Engineer: The binder covers a largely nonpolar helix face and neighbouring loops on a Bro-N domain-containing protein from Flavonifractor plautii.

The target is MNELMVFNNPEFGTIRTIEESGKVLFCGNDAAKALGYKRPKDAVSAHCKGAVKRRTLTKGGEQEMLFIPEGDIYRLAAKSELPGAERFESWIFDEVLPSIRRAGSYSFPVVPPIVEQRCLTTDDYLKAAAIVAGCRNERMPYVLGFLRQAGFSVPEVQDRRRELGGELMQVLNEATNVHGFSTRQLGALTGIDFGTISAYRRGRHRPNETRAEYIIQVVRRAMEDRVNERP

The starting minibinder is SKKELLATFEEAQNEANEENVNPVAYLLGIAVYPLAKEVGASQKTIDRIMELRRMAADPNKTYGAYMDIIREFYPLLLELLRLMN

This is the structural model for those sequences.
């Protein structure tokens, strides 16, 4: 007989789990519900490949529940219309599974929802929001990382802007180091202050997507023109 | 206290910028939900909060869209604070 471990998340609700032969199984209805499926049982039937029935000990005695393996979490998330499905996956794999694994190979008894241990209050989250809002932009990844370590559920920062910031650094460094453009020349080409260009090149500041795309496009064209140009 | 909760929300709202608005809107949405449950807010209010949280969880919105979400959370927070003892 498998004993339940219960995990609570303010965004996704409750996920019941069991451990079997070193593998973690998730309550299929709980996972589908967390992923926004209106008919959880139908969603599990339609999308999951490894669903199994297991008898578990609950507060009301033994109950038979449908459990799914890790692979079916991905299958449900892939078909989910919930915009935050990736954050649900992150919660399962970054918090739930490691918590179960830190408890070792023992089956744990069913416990009530761990509200005091994992339930952060309104005040806690308001303070976290103010900390993120007030931090310097370059420190935000570290602040978000610290909040995650403290048990807060935080979203991923917009990846597109971060990707463009890295590409921008690469383009500006290529322009200066390979093609001989000065920071002032790059400023003149783009219409942007040369000090700001220098900050972008060094990664001290990151422009928005539109500005990053504009700078990349203009500078790449200038480098191509210089390569093809007869001096 | 109610005053401190409101002041903290306002601080986050006022300092939100293009770089941090997504995580700020998300964290504010997470904050509002437990209070709504605690004060016994109507199902309509709870459903609205959950809808706004879902919208804030999307990492691909514009700055203006996230700010609109925050601006919608603010009157909801005021309503909830009035329901507190």
């Amino acid at each position: 007989m498998n004993e339940l471990m219960v995990f609570n998340n303010p965004e996704f609700g409750t996920i019941r789990t069991i451990e079997e032969s070193g593998k973690v199984l998730f309550c299929g209805n709980d996972a589908a519900k967390a992923l926004g499926y209106k008919r959880p049982k139908d969603a599990v039937s339609a999308h999951c490949k490894g669903a199994v029935k297991r008898r578990t000990l609950t507060k009301g005695g033994e109950q038979e529940m449908l459990f799914i393996p890790e692979g079916d979490i991905y299958r449900l998330a892939a078909k989910s219309e919930l915009p935050g499905a990736e954050r649900f996956e992150s919660w399962i794999f970054d918090e739930v599974l490691p918590s179960i694994r830190r408890a070792g190979s023992y089956s744990f008894p069913v416990v009530p929802p761990i509200v005091e241990q994992r339930c952060l209050t309104t005040d806690d989250y308001l303070k976290a929001a103010a900390i993120v809002a007030g931090c310097r932009n370059e420190r935000m990844p570290y602040v978000l990382g610290f909040l995650r370590q403290a048990g807060f559920s935080v979203p991923e920062v917009q990846d597109r802007r971060r990707e463009l910031g890295g590409e921008l650094m690469q383009v500006l460094n290529e322009a200066t180091n390979v093609h001989g453009f000065s920071t002032r020349q790059l400023g003149a080409l783009t219409g942007i202050d040369f000090g700001t260009i220098s900050a972008y090149r060094r990664g001290r500041h990151r422009p928005n997507e539109t500005r990053a795309e504009y700078i990349i496009q203009v500078v790449r064209r200038a480098m191509e023109d210089r390569v093809n140009e007869r001096p | 206290s109610k005053k401190e909760l409101l002041a903290t929300f306002e601080e986050a709202q006022n300092e939100a910028n293009e770089e941090n608005v997504n995580p700020v809107a998300y964290l504010l949405g997470i904050a509002v939900y437990p209070l709504a449950k605690e004060v016994g807010a109507s199902q309509k209010t709870i459903d609205r909060i959950m809808e706004l949280r879902r919208m804030a969880a999307d990492p691909n919105k514009t700055y203006g869209a996230y700010m609109d979400i925050i601006r919608e959370f603010y009157p909801l927070l005021l309503e909830l604070l009035r329901l507190m003892n």

Analyst: Its first two helices and their connecting loop lie against that surface. All structures and binding outcomes here are computed, not measured.

Engineer: What's the verdict on F9H/I30F/M50Y/R54H? Binder F9 touches target L126 and I30 touches target Y125, while M50 and R54 have no steady contact.

Analyst: Unfavourable, with much weaker predicted binding and no reliable pose. Polarity beside L126 or bulk beside Y125 could hurt, but the edits can't be separated.

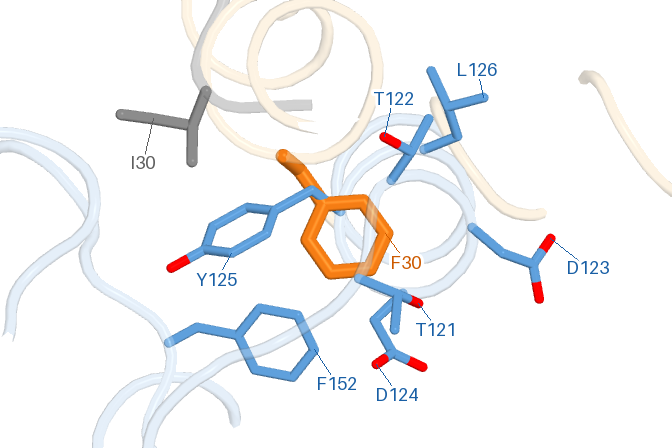
I30F on the earlier pose near target Y125 and L126, with the old side chain gray, the new one orange and target residues blue. Dashes in these pictures mark polar contacts in a single prediction; the description keeps to bonds found in a majority of the models.

Engineer: Binder L27 nestles against target Y125, A128, A129 and V132. What's the effect of L27I?

Analyst: Strongly negative in the prediction, with no dependable placement. Isoleucine is just as greasy but branches nearer the backbone, so shape probably matters here.

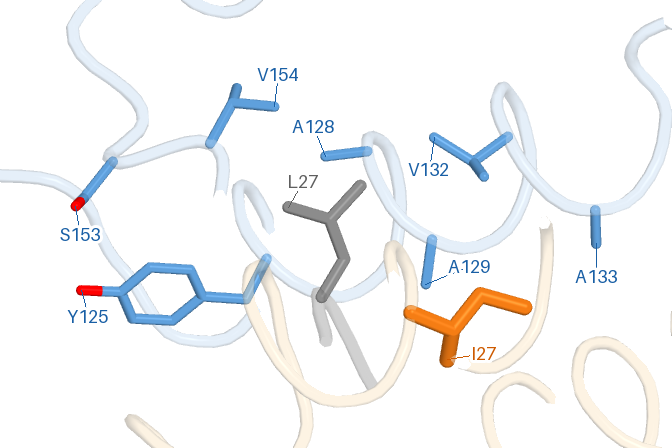
L27I among target Y125, A128, A129 and V132.

Engineer: Does Y26N/L35A/A57V/P59R gain or lose affinity? Binder Y26 hydrogen-bonds to target S153 and rests on V154 and P155. L35 touches target T122, with a backbone hydrogen bond. P59 grazes target E156 and Q158, and A57 has no steady partner.

Analyst: It loses a great deal of predicted affinity, and its position is uncertain. Shrinking Y26 and L35 plausibly strips away packing, though neither edit is isolated.

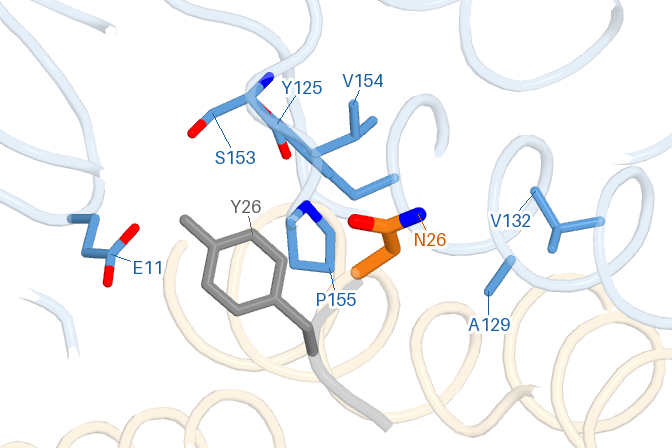
Y26N on the earlier pose, near target S153, V154 and P155.

Engineer: Does A57Q alone, in the binder's third helix and without steady target contact, improve binding?

Analyst: No, predicted binding is worse, and no trustworthy pose emerges. The contacts don't explain why.

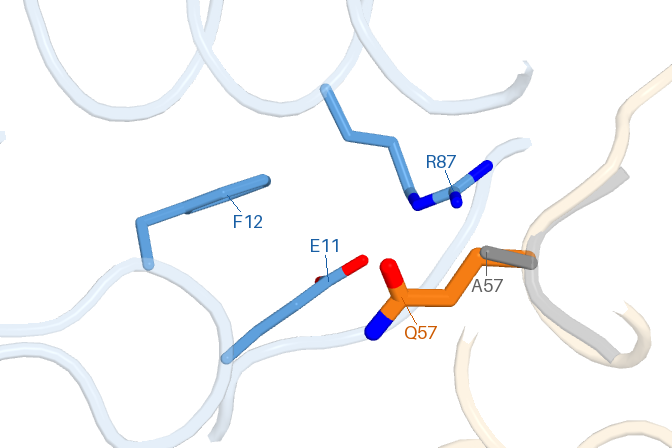
A57Q on the earlier pose, with target E11, F12 and R87.

Engineer: How does E18I/E19P/V24I/D58G change binding? Binder E18 brushes target N208, E19 meets N137 and R161, and V24 sits on V132 and A133. D58 has no steady contact.

Analyst: It sharply erodes predicted binding and leaves the pose unresolved. Proline might distort the loop, or isoleucine crowd position 24, but the cause is open.

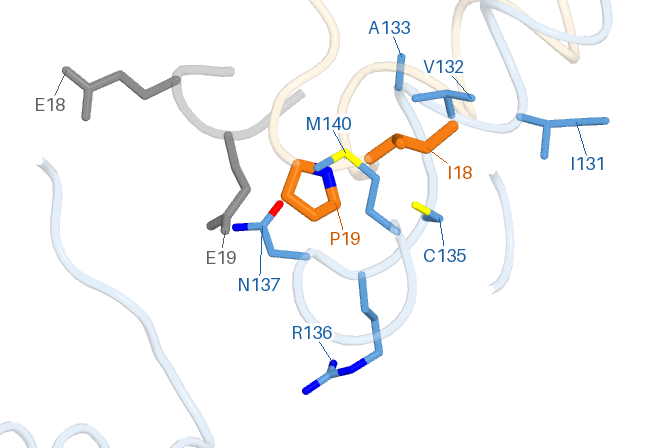
E18I and E19P on the earlier pose, near target R136 and N137.

Engineer: Binder A31 lies against target T122, Y125 and L126, its backbone hydrogen-bonded to T122. What's the verdict on A31I?

Analyst: Very unfavourable: modelled binding falls, with no convincing pose. The helices probably approach too closely here for a branched side chain.

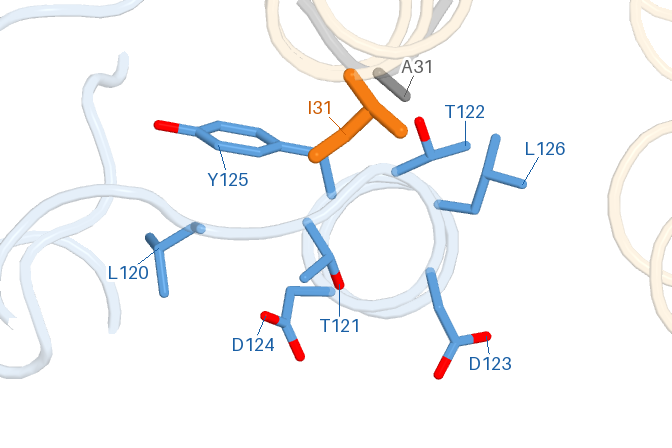
A31I on the earlier pose, beside target T122, Y125 and L126.

Engineer: What's the effect of L5K/Y26H/L27F/P59N? Binder L5 touches target D123 and L126, Y26 covers the S153 loop, L27 sits between Y125 and V132, and P59 is marginal.

Analyst: Heavily negative, as computed, and the binder can't be placed reliably. L27F is a suspect given L27I, but no single edit can be blamed.

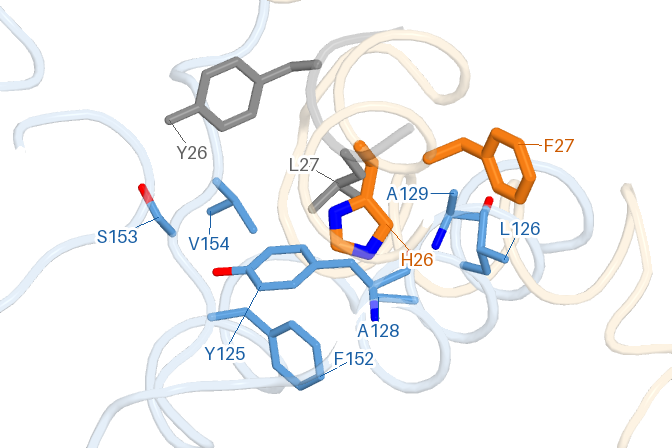
L27F and Y26H on the earlier pose, near target Y125, A129 and S153.

Engineer: In the binder's loop, N17 hydrogen-bonds to target N137. Does N17D gain or lose affinity?

Analyst: It loses much predicted affinity, without a settled pose. Aspartate adds charge and removes a hydrogen-bond donor, which may disturb the loop or its fit.

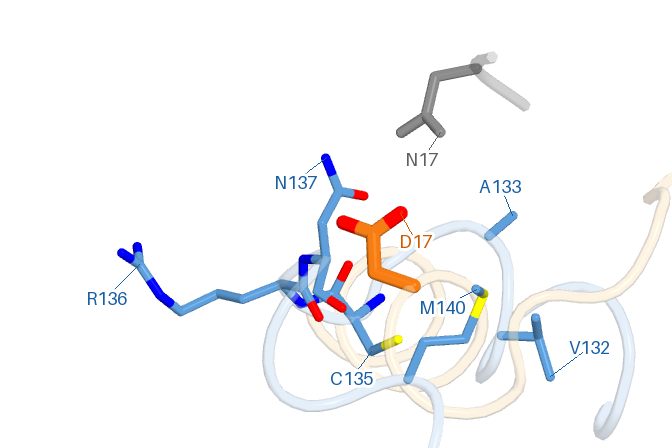
N17D on the earlier pose, near target R136 and N137.

Engineer: Binder M50, in the third helix, makes no steady target contact. Does M50A improve binding?

Analyst: No, it's predicted to be far worse, with no credible pose. No lost contact accounts for that.

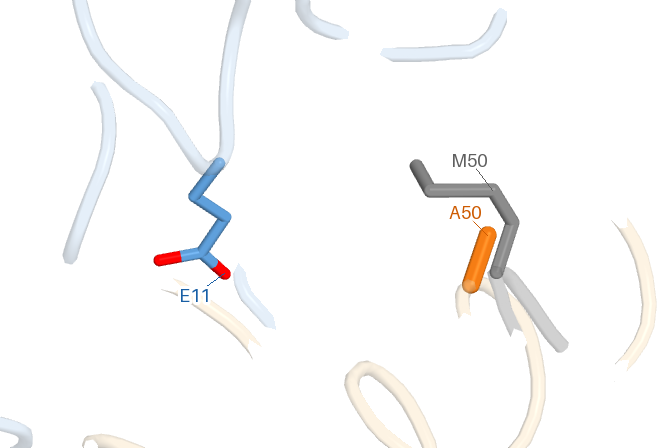
M50A on the earlier pose, with target E11.

Engineer: Binder Q13, in the first helix, also lacks a steady partner. How does Q13M change binding?

Analyst: It boosts predicted binding and becomes the working design. M13 has no steady contact either, but the pose shifts and binder N17 loses its hydrogen bond to target N137. The benefit is presumably indirect, and that bond's loss alone may not explain N17D.

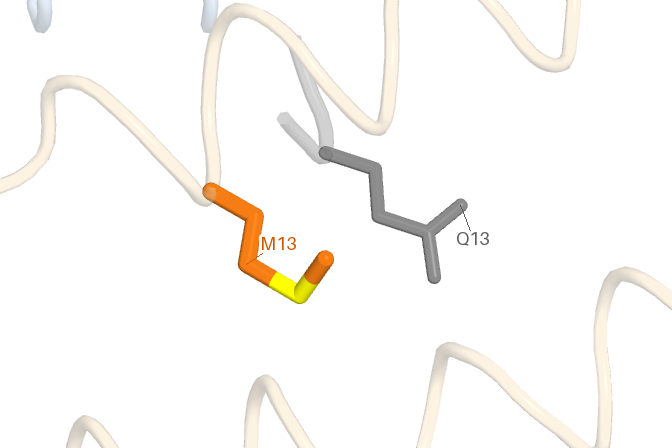
Q13M, with no target residue close enough to draw.

Engineer: What's the verdict on F9L, where the binder's ring leans on target L126?

Analyst: Unfavourable, with far weaker modelled binding and an uncertain pose. Together with the F9H variant, this suggests a need for a large, nonpolar ring.

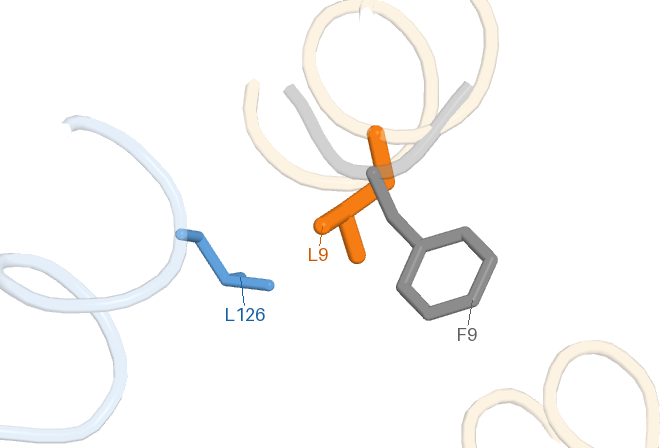
F9L on the earlier pose, beside target L126.

Engineer: Binder E15 rests on target A133. What's the effect of E15K?

Analyst: Negative, by prediction. K15 still touches A133, but binder Y26 stops packing against target S153. Reversing the charge may nudge the pose, though the link is unclear.

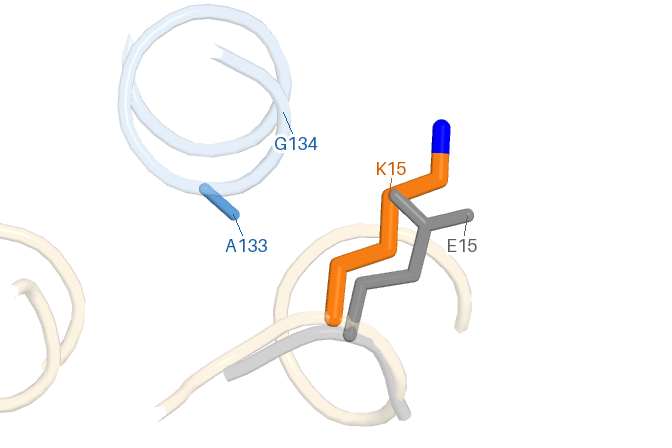
E15K near target A133 and G134, with the old binder laid onto the new pose.

Engineer: P34, in the binder's second helix, only skims target T122. Does P34I gain or lose affinity?

Analyst: It gains predicted affinity and is carried forward. I34 packs against target T121 and Y125, probably extending the nonpolar interface. Removing proline may also steady the helix.

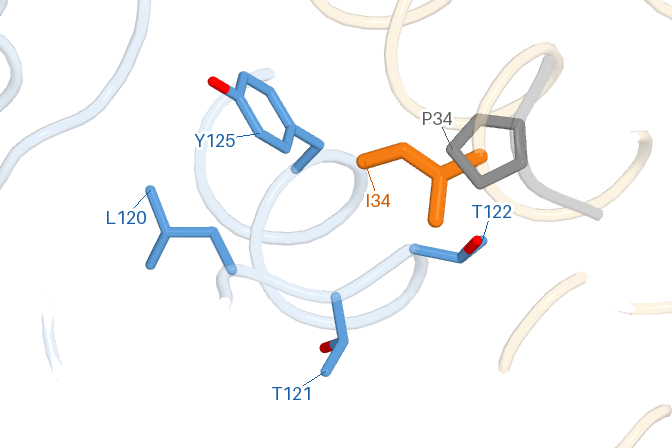
P34I beside target T121, T122 and Y125.

Engineer: Does L5K/N22Q/M50E/A65S improve binding? Binder L5 contacts target D123 and L126, and the others have no steady partners.

Analyst: Yes, in the prediction, and all four join the working design. K5 forms a salt bridge with target D123 and packs on T122 and L126, while Q22 reaches target P155. E50 and S65 have no steady contact, and binder T8 loses target K127. Lysine suits an acid beside a nonpolar patch, but L5K also appears in a losing variant, so it can't take sole credit.

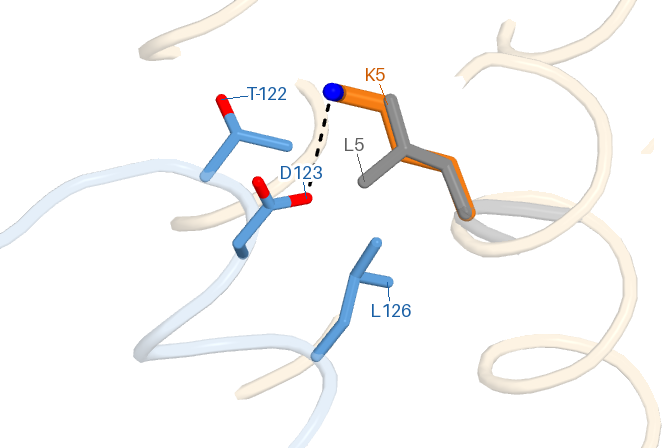
L5K by target T122, D123 and L126, with the old binder laid onto the new pose.

Engineer: How does K5F/L27R/I30M/L35E change binding? Binder K5 pairs with target D123, L27 sits between Y125 and V132, I30 touches Y125, and L35 touches T122.

Analyst: It severely erodes predicted binding, leaving no reliable pose. Losing the salt bridge and putting charges on nonpolar contacts could both contribute.

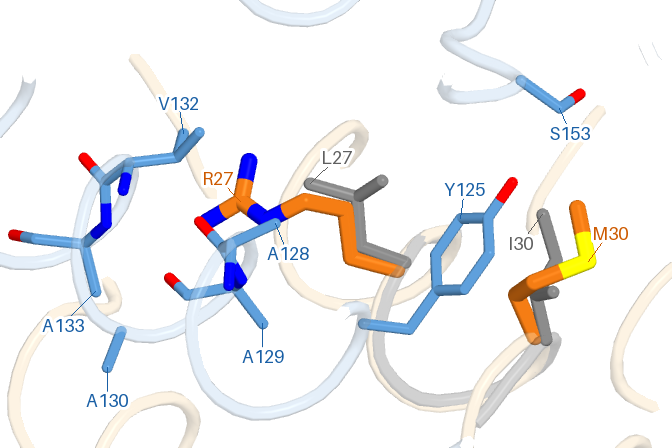
L27R and I30M on the earlier pose, near target Y125, A129 and V132.

Engineer: Binder V24 lies on target V132 and A133. What's the verdict on V24Y?

Analyst: Very unfavourable for predicted binding. Y24 meets target A129 instead. Binder N20 gains packing on V132 and A133, and P59 on V157, but binder F9, E11 and A12 lose target L126, A130 and A129 respectively. The ring seems to lever the first helix away.

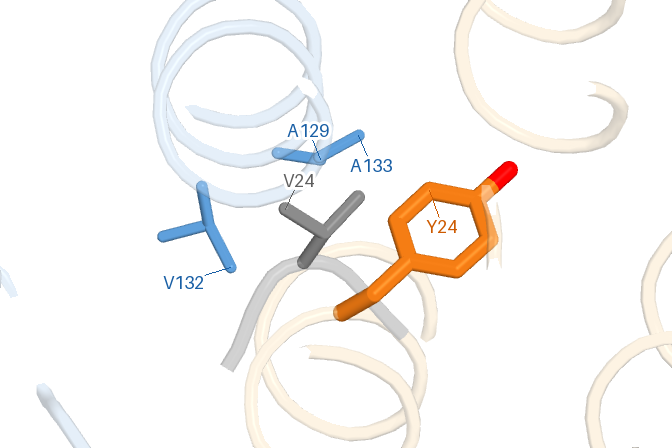
V24Y near target A129, V132 and A133.

Engineer: What's the effect of L27Y/L28Y/I30Y/E38P? Binder L27 packs between target Y125 and V132, L28 on A129 and I30 on Y125. E38 has no steady contact.

Analyst: Strongly negative, as modelled, despite new contacts. Y27 adds target L147 and S153, hydrogen-bonding to the latter's backbone. Y28 adds L126, Y30 adds S153, and P38 still has no partner. Binder N20 and P59 gain packing, but E11 leaves target A130, and N17 and N20 lose hydrogen bonds to target N137 and V132. The rings may displace the binder, or proline may distort its helix.

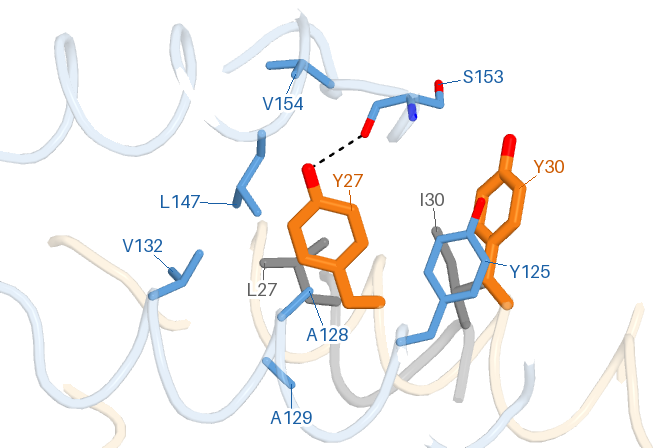
L27Y and I30Y among target Y125, V132, L147 and S153.

Engineer: Which design is best overall?

Analyst: The one carrying L5K/Q13M/N22Q/P34I/M50E/A65S, predicted to bind far better than the start, with a confident interface.

Its sequence is SKKEKLATFEEAMNEANEENVQPVAYLLGIAVYILAKEVGASQKTIDRIEELRRMAADPNKTYGSYMDIIREFYPLLLELLRLMN

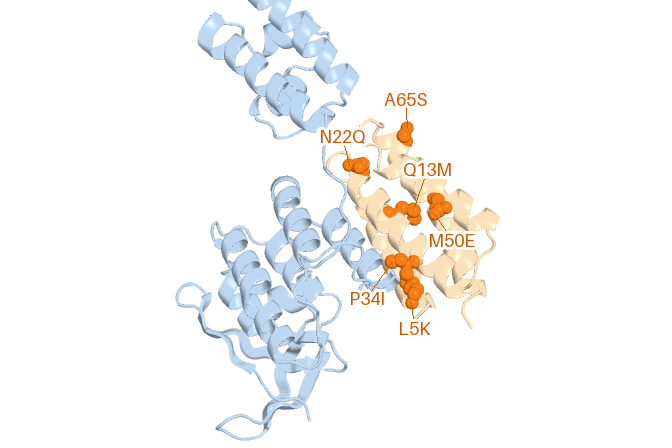
The final complex, target pale blue and binder pale orange, with side chains changed from the start as orange spheres.

Engineer: What does this target want from a binder?

Analyst: The predictions favor closely fitted nonpolar side chains along the target helix from T122 to A133. On the binder, that means phenylalanine at 9, compact valine at 24, leucine at 27, small alanine at 31 and isoleucine at 34.

Around them, the best design keeps binder N17 hydrogen-bonded to target N137 and prefers glutamate to lysine at 15. Binder Y26 on the target's S153 loop, K5 paired with target D123, E11 paired with target K49, and L28, I30 and L35 also contribute contacts, though none is tested alone.

The predictions argue against bulk at 24 or 31, reshaping 9 or 27, and aspartate at 17. Extra contacts don't ensure better predicted binding, and positions without steady contacts, such as 13, 50 and 57, can still change it.